# Side-chain swaps in a nanobody against glutamate 5-kinase

Target, glutamate 5-kinase (possibly a single domain): MGLREDIQKDLAEAFDTDLADAVQPFSGGVTLPGTWDPVTEAAGPPVVIAYTGRGVFDAFKMDRVDGVNIRATDQLLIALTNETIGGAPDIGHKINGFDVINVQTDPAIAHYEIQLRKV

Starting nanobody, numbered sequentially along the chain: QVKLQESGGGLVQPGESLTLSCAVSVRDFSILLMGWYRQAPGKQREMVASILEDGETFYLDSVKGRFTVSRDNTKNTVKLQMNSLKPEDTAIYYCNAHLASRLRTEPYWGQGTQVTVSS

All structures and effects on binding are computed estimates, presumably reasonable but not measured.

## 1. Thr105Pro

After Thr105Pro, the binder showed a predicted gain in affinity over the starting design. In the binder's CDR3 loop, threonine had rested against target Thr52. Proline kept that contact and reached target Gly53, while binder Arg104 settled against target Glu83. Proline restricts the backbone and may have steadied the loop in a shape suited to this surface. The candidate became the incumbent.

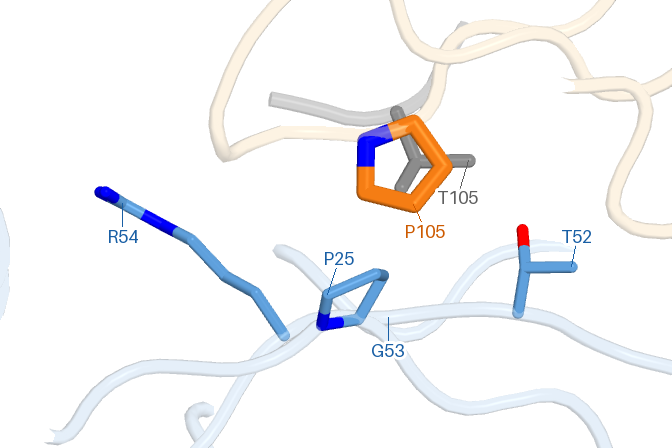
Thr105Pro, with the old side chain in gray, the new in orange, and target Pro25, Thr52, Gly53 and Arg54 in blue. Here and below, any dashes link polar atoms that lie close in one sampled model; the text counts only contacts that most of the models share.

## 2. Phe58His and Leu103Trp

What Phe58His and Leu103Trp produced was far weaker predicted binding than the incumbent's. In CDR2, phenylalanine had covered target Gly29 and Val30, whereas the smaller, more polar histidine retained only Val30. In CDR3, leucine had met target Val23, whereas tryptophan merely grazed target Asp16 and Arg54. Either loss of nonpolar contact could have contributed.

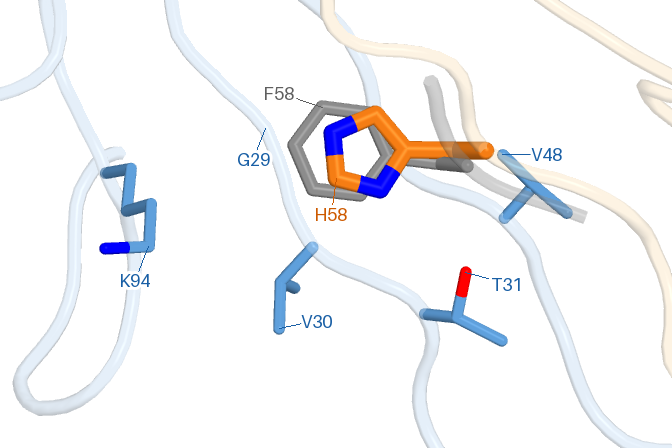
Phe58His beside target Gly29, Val30, Thr31, Val48 and Lys94.

## 3. Glu56Arg

With Glu56Arg, recognition of the target was predicted to deteriorate sharply. The CDR2 glutamate had been in marginal contact with target Lys94. The candidate adopted a different pose, with the new arginine near the similarly charged target Arg54. Reversing the charge beside a lysine may have disfavored the original arrangement.

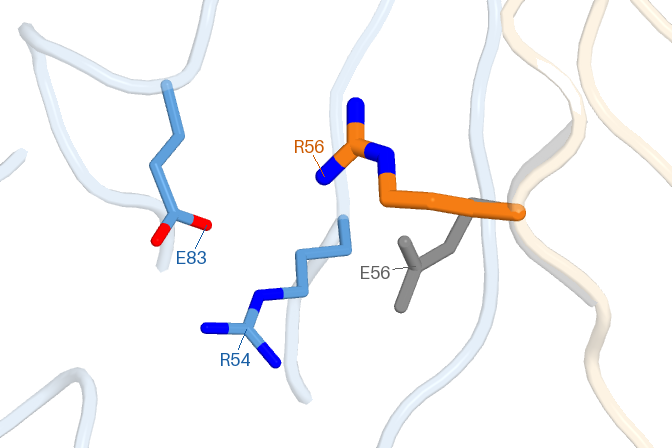
Glu56Arg near target Arg54 and Glu83, with the old binder superimposed on the new pose.

## 4. Leu103Gly

After Leu103Gly, predicted affinity was about level with that of the incumbent, which was retained. Leucine's contact with target Val23 gave way to a faint contact with target Arg54. Binder Arg104 lost its salt bridge to target Glu83 but also its proximity to the positive Arg54. These changes may have offset one another, or each may have mattered little.

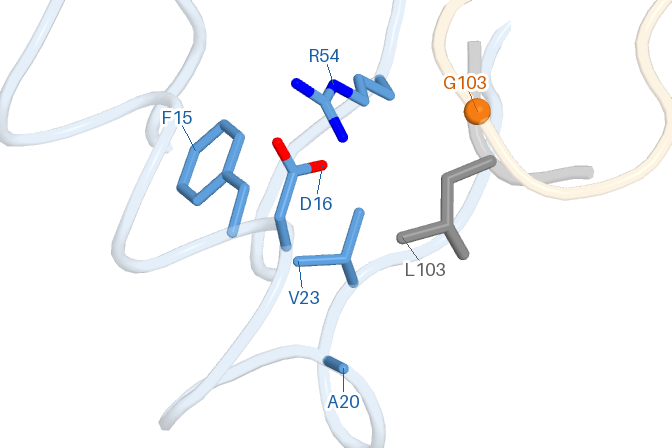
Leu103Gly among target Phe15, Asp16, Ala20, Val23 and Arg54.

## 5. Glu53Ser and Pro107Met

Together, Glu53Ser and Pro107Met produced weaker modelled binding. In CDR2, serine formed a hydrogen bond to target Ser27, which glutamate had only brushed. In CDR3, methionine largely surrendered proline's contact with target Ile85. That loss, or a more flexible loop, may have outweighed the new bond, although neither swap was tried alone.

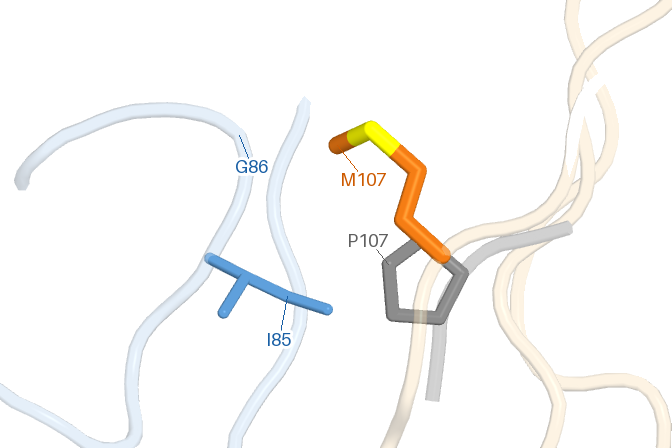
Pro107Met beside target Ile85 and Gly86.

## 6. Ser50Met

When Ser50Met was made, predicted recognition deteriorated greatly. The small CDR2 serine had lain just within reach of target Val48 and Ala50, and with methionine the binder could not be placed reliably. There was probably too little room for a long side chain against this target strand.

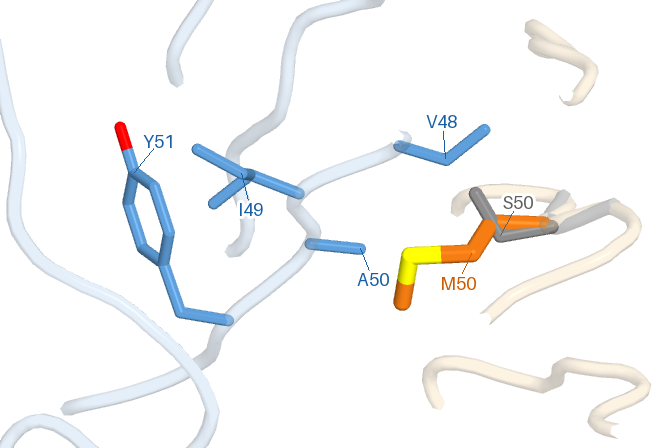
Ser50Met superimposed on the earlier pose, with target Val48, Ile49, Ala50 and Tyr51.

## 7. His98Tyr

After His98Tyr, the binder showed a large loss in predicted affinity. The CDR3 histidine had hydrogen-bonded to target Thr52 and lain against both that residue and target Ile85. No dependable complex emerged with tyrosine, whose longer side chain presumably could not reproduce that geometry.

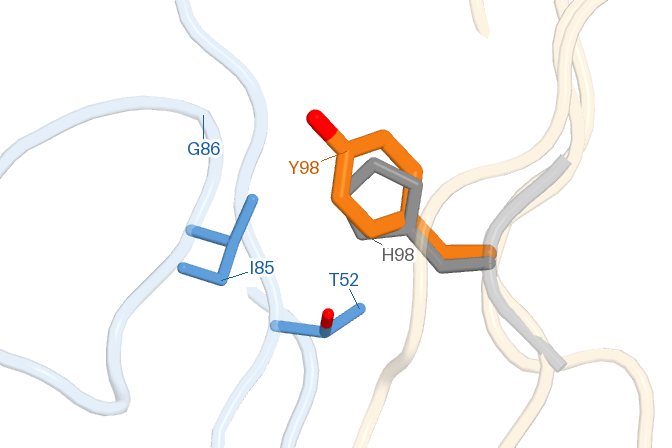
His98Tyr overlaid on the earlier pose, with target Thr52, Ile85 and Gly86.

## 8. Leu103Glu and Arg104Lys

What Leu103Glu and Arg104Lys produced was much weaker predicted binding. In the incumbent, the leucine had touched target Val23, and the arginine had lain along target Arg54 while forming a salt bridge with target Glu83. The candidate's placement was uncertain, so its contacts could not show whether the added negative charge or the altered basic side chain was responsible.

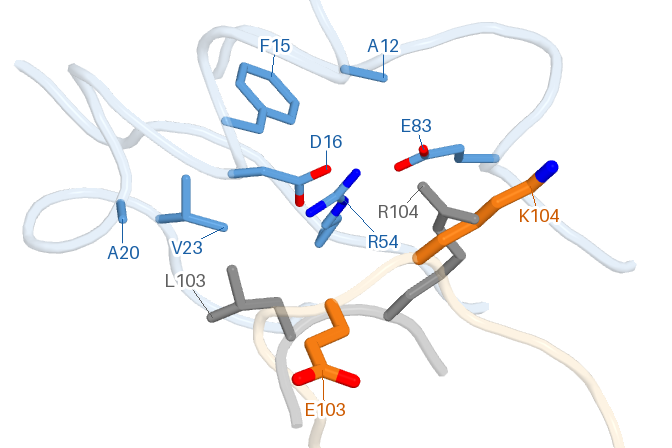
Leu103Glu and Arg104Lys near target Asp16, Val23, Arg54 and Glu83.

## 9. Phe58Arg

With Phe58Arg, recognition was expected to deteriorate severely. The binder lost the ring that had covered target Gly29 and Val30, and it found no well-defined position. Glycine leaves a strand's backbone exposed, which probably suited a flat ring better than a flexible, charged chain.

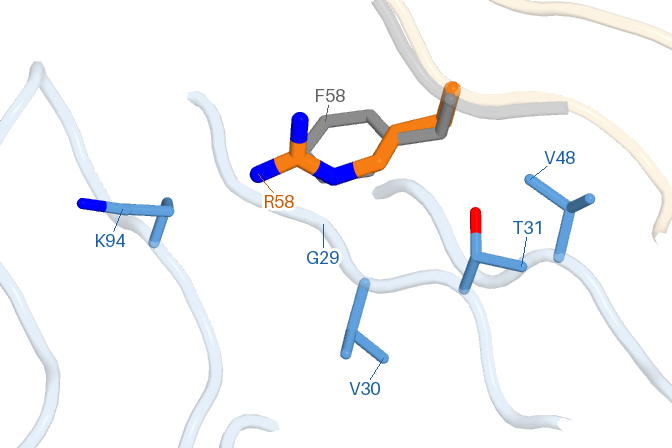
Phe58Arg overlaid on the earlier pose, with target Gly29, Val30, Thr31 and Lys94.

## 10. Leu33Phe

After Leu33Phe, computed affinity fell far below the incumbent's. The CDR1 leucine had fitted against target Ala50, Tyr51 and Thr52, while the phenylalanine candidate gave no trustworthy arrangement. Because both residues are hydrophobic, size or shape was the likelier difficulty.

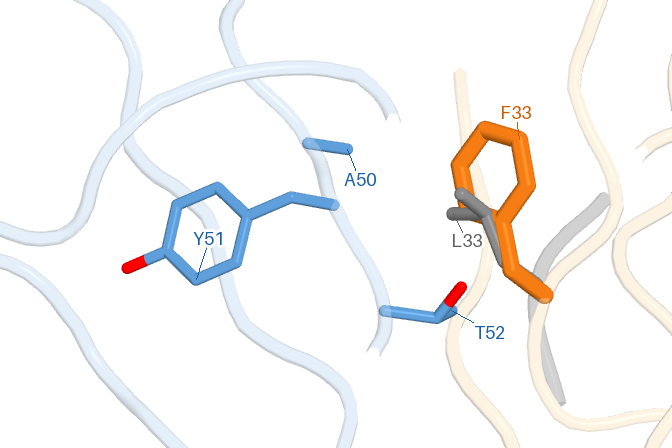
Leu33Phe facing target Ala50, Tyr51 and Thr52.

## 11. Arg104Lys and Pro107Val

Arg104Lys with Pro107Val produced far weaker modelled binding. Lysine stayed against target Arg54 but lacked arginine's salt bridge to target Glu83, and valine preserved the contact with target Ile85. Elsewhere, binder Leu52 lost target Gly28, binder Asp54 lost its hydrogen bond to the target Gly97 backbone, binder Met47 shifted from target Ala50 to Ile49, and binder Leu103 gained target Asp16. The same salt bridge had disappeared without evident cost in candidate 4, so its loss alone was an unlikely explanation.

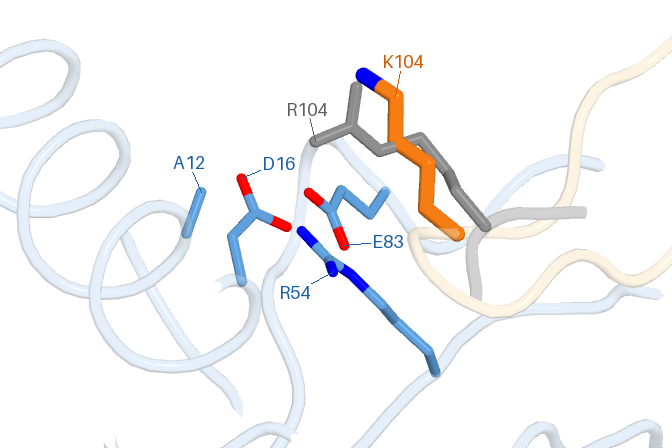
Arg104Lys among target Ala12, Asp16, Arg54 and Glu83.

## 12. Leu52Met and Leu103Phe

When Leu52Met and Leu103Phe were made, predicted recognition worsened greatly. Binder Leu52, in CDR2, had sat on target Ser27 and Gly28, and binder Leu103 on target Val23. The replacements remained hydrophobic but differed in shape, and the resulting complex was too uncertain to implicate either.

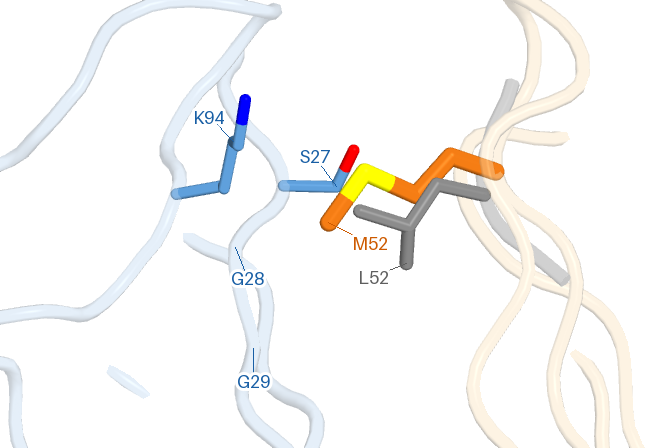
Leu52Met beside target Ser27, Gly28, Gly29 and Lys94.

## 13. Leu103Glu and Arg104Tyr

After Leu103Glu and Arg104Tyr, the binder showed a steep loss in expected affinity. The original pair had contacted target Val23, Arg54 and Glu83, but the new pair yielded no reliable placement. A more negative loop may have been unwelcome near target Asp16 and Glu83, though the swaps' separate effects remained unknown.

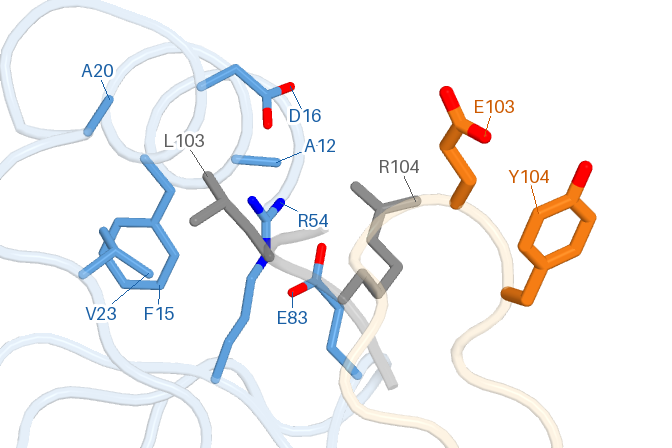
Leu103Glu and Arg104Tyr superimposed on the earlier pose, with target Asp16, Val23, Arg54 and Glu83.

## 14. Ala100Trp

What Ala100Trp produced was tighter predicted binding. The CDR3 alanine had made no persistent target contact, whereas tryptophan lay against target Pro25 and Arg54. Its broad ring probably filled unused space, and such rings pair well with both proline and arginine. Binder Leu103 exchanged its contact with target Val23 for a backbone hydrogen bond to Arg54, and binder Arg104 no longer pressed against target Glu83. The candidate, now carrying Thr105Pro and Ala100Trp, became the incumbent.

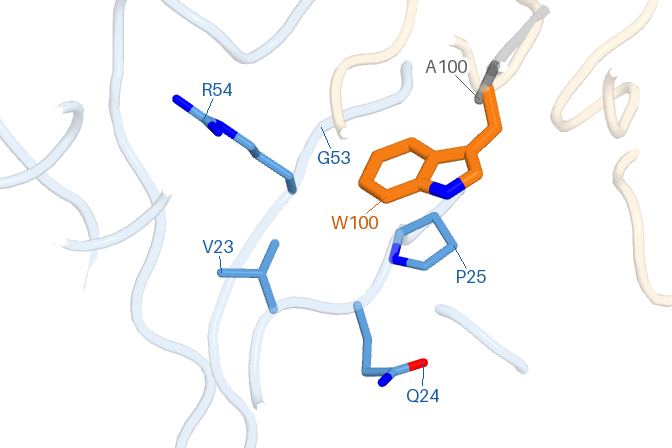
Ala100Trp with target Val23, Gln24, Pro25, Gly53 and Arg54.

## 15. Leu103Gly

With Leu103Gly made in the new incumbent, recognition was predicted to continue essentially unaltered. Glycine preserved the backbone hydrogen bond to target Arg54, again suggesting that the leucine side chain contributed little. The swap was not carried forward.

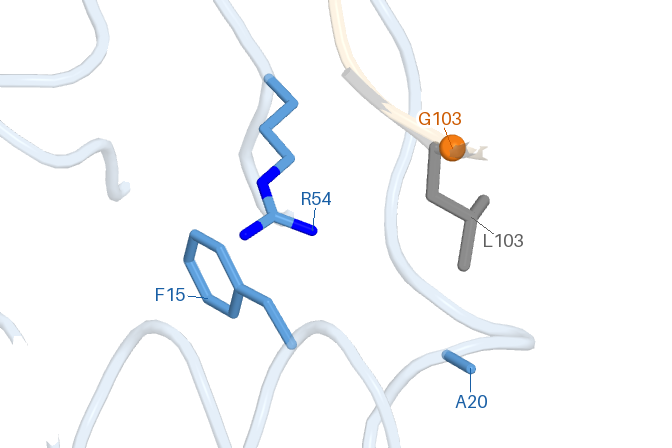
Leu103Gly near target Phe15, Ala20 and Arg54.

## 16. Leu52Asn and Phe58Gln

After Leu52Asn and Phe58Gln, the binder showed a predicted loss in affinity relative to the incumbent. Asparagine only skimmed target Ser27, where leucine had covered Ser27 and Gly28. Glutamine kept target Val30 but lost phenylalanine's contacts with target Gly29 and Lys94. It instead hydrogen-bonded to target Thr31 and to the target backbone at Val30, Thr31 and Ile49.

Binder Leu103 gained target Ala20, but binder Leu32, Asp54 and Tyr59 lost hydrogen bonds to target Ser27, Gly97 and Thr31, respectively. The new polar contacts apparently did not repay these losses, perhaps because polar groups must shed water to form them.

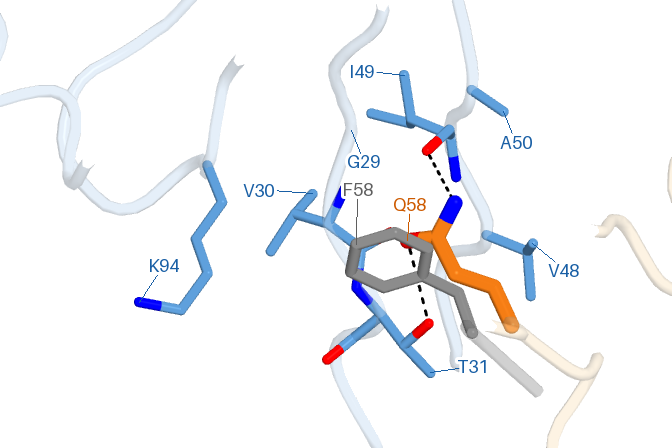
Phe58Gln among target Gly29, Val30, Thr31, Ile49 and Lys94.

## 17. Ser30Arg and Tyr59Ile

Ser30Arg and Tyr59Ile together produced tighter computed binding. In CDR1, arginine lightly touched target Pro25, where serine had made no lasting contact. In CDR2, isoleucine retained tyrosine's backbone hydrogen bond to target Thr31. Binder Phe58 gained target Gly28 and binder Asp61 gained target Pro33, while binder Leu32 and Asp54 lost their hydrogen bonds to target Ser27 and Gly97. The contacts did not clearly explain the gain or assign it to either swap. Both were carried forward.

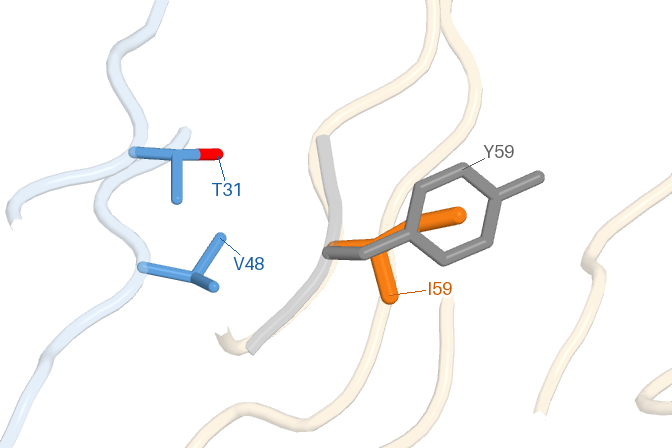
Tyr59Ile beside target Thr31 and Val48.

## Final design and the target's preferences

Candidate 17 was the best overall, combining Ser30Arg, Tyr59Ile, Ala100Trp and Thr105Pro. It was predicted to bind far better than the starting design, through a confidently modelled interface.

Final nanobody: QVKLQESGGGLVQPGESLTLSCAVSVRDFRILLMGWYRQAPGKQREMVASILEDGETFILDSVKGRFTVSRDNTKNTVKLQMNSLKPEDTAIYYCNAHLWSRLRPEPYWGQGTQVTVSS

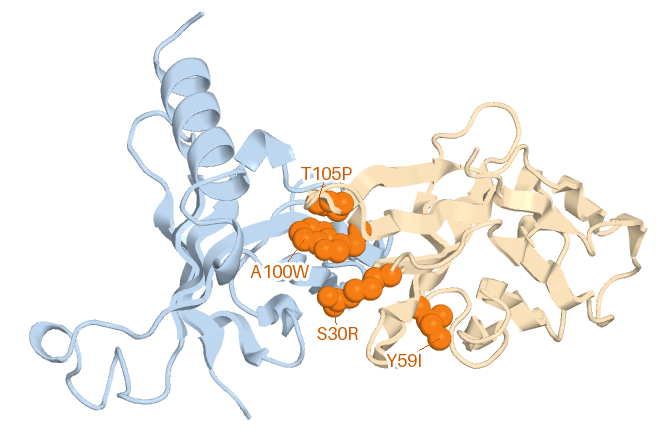
The final complex, with the target in pale blue, the binder in pale orange, and side chains that differ from the start as orange spheres.

The predictions favored a close, largely nonpolar fit along the target's strands. This came from binder Leu32 and Leu33 around target Thr52, binder Leu52 and Phe58 over target Ser27 to Val30, and framework Met47 and Leu60 of the binder around target Val48. In CDR3, they favored a hydrogen-bonding histidine at 98, a broad aromatic ring at 100 and proline at 105. Keeping binder Leu52, Arg104 and Pro107 was also favored, as was adding Arg30 with Ile59, although that evidence came only from paired swaps. Binder position 103 tolerated glycine, and its bulky or acidic replacements appeared only in pairs that fared poorly.

The predictions argued against extra bulk at binder positions 33, 50 and 98, positive charge at 56 or 58, and trading the nonpolar pair at 52 and 58 for polar residues, even when new hydrogen bonds formed. Added bulk was most clearly favored where a small residue had left nearby target surface unused.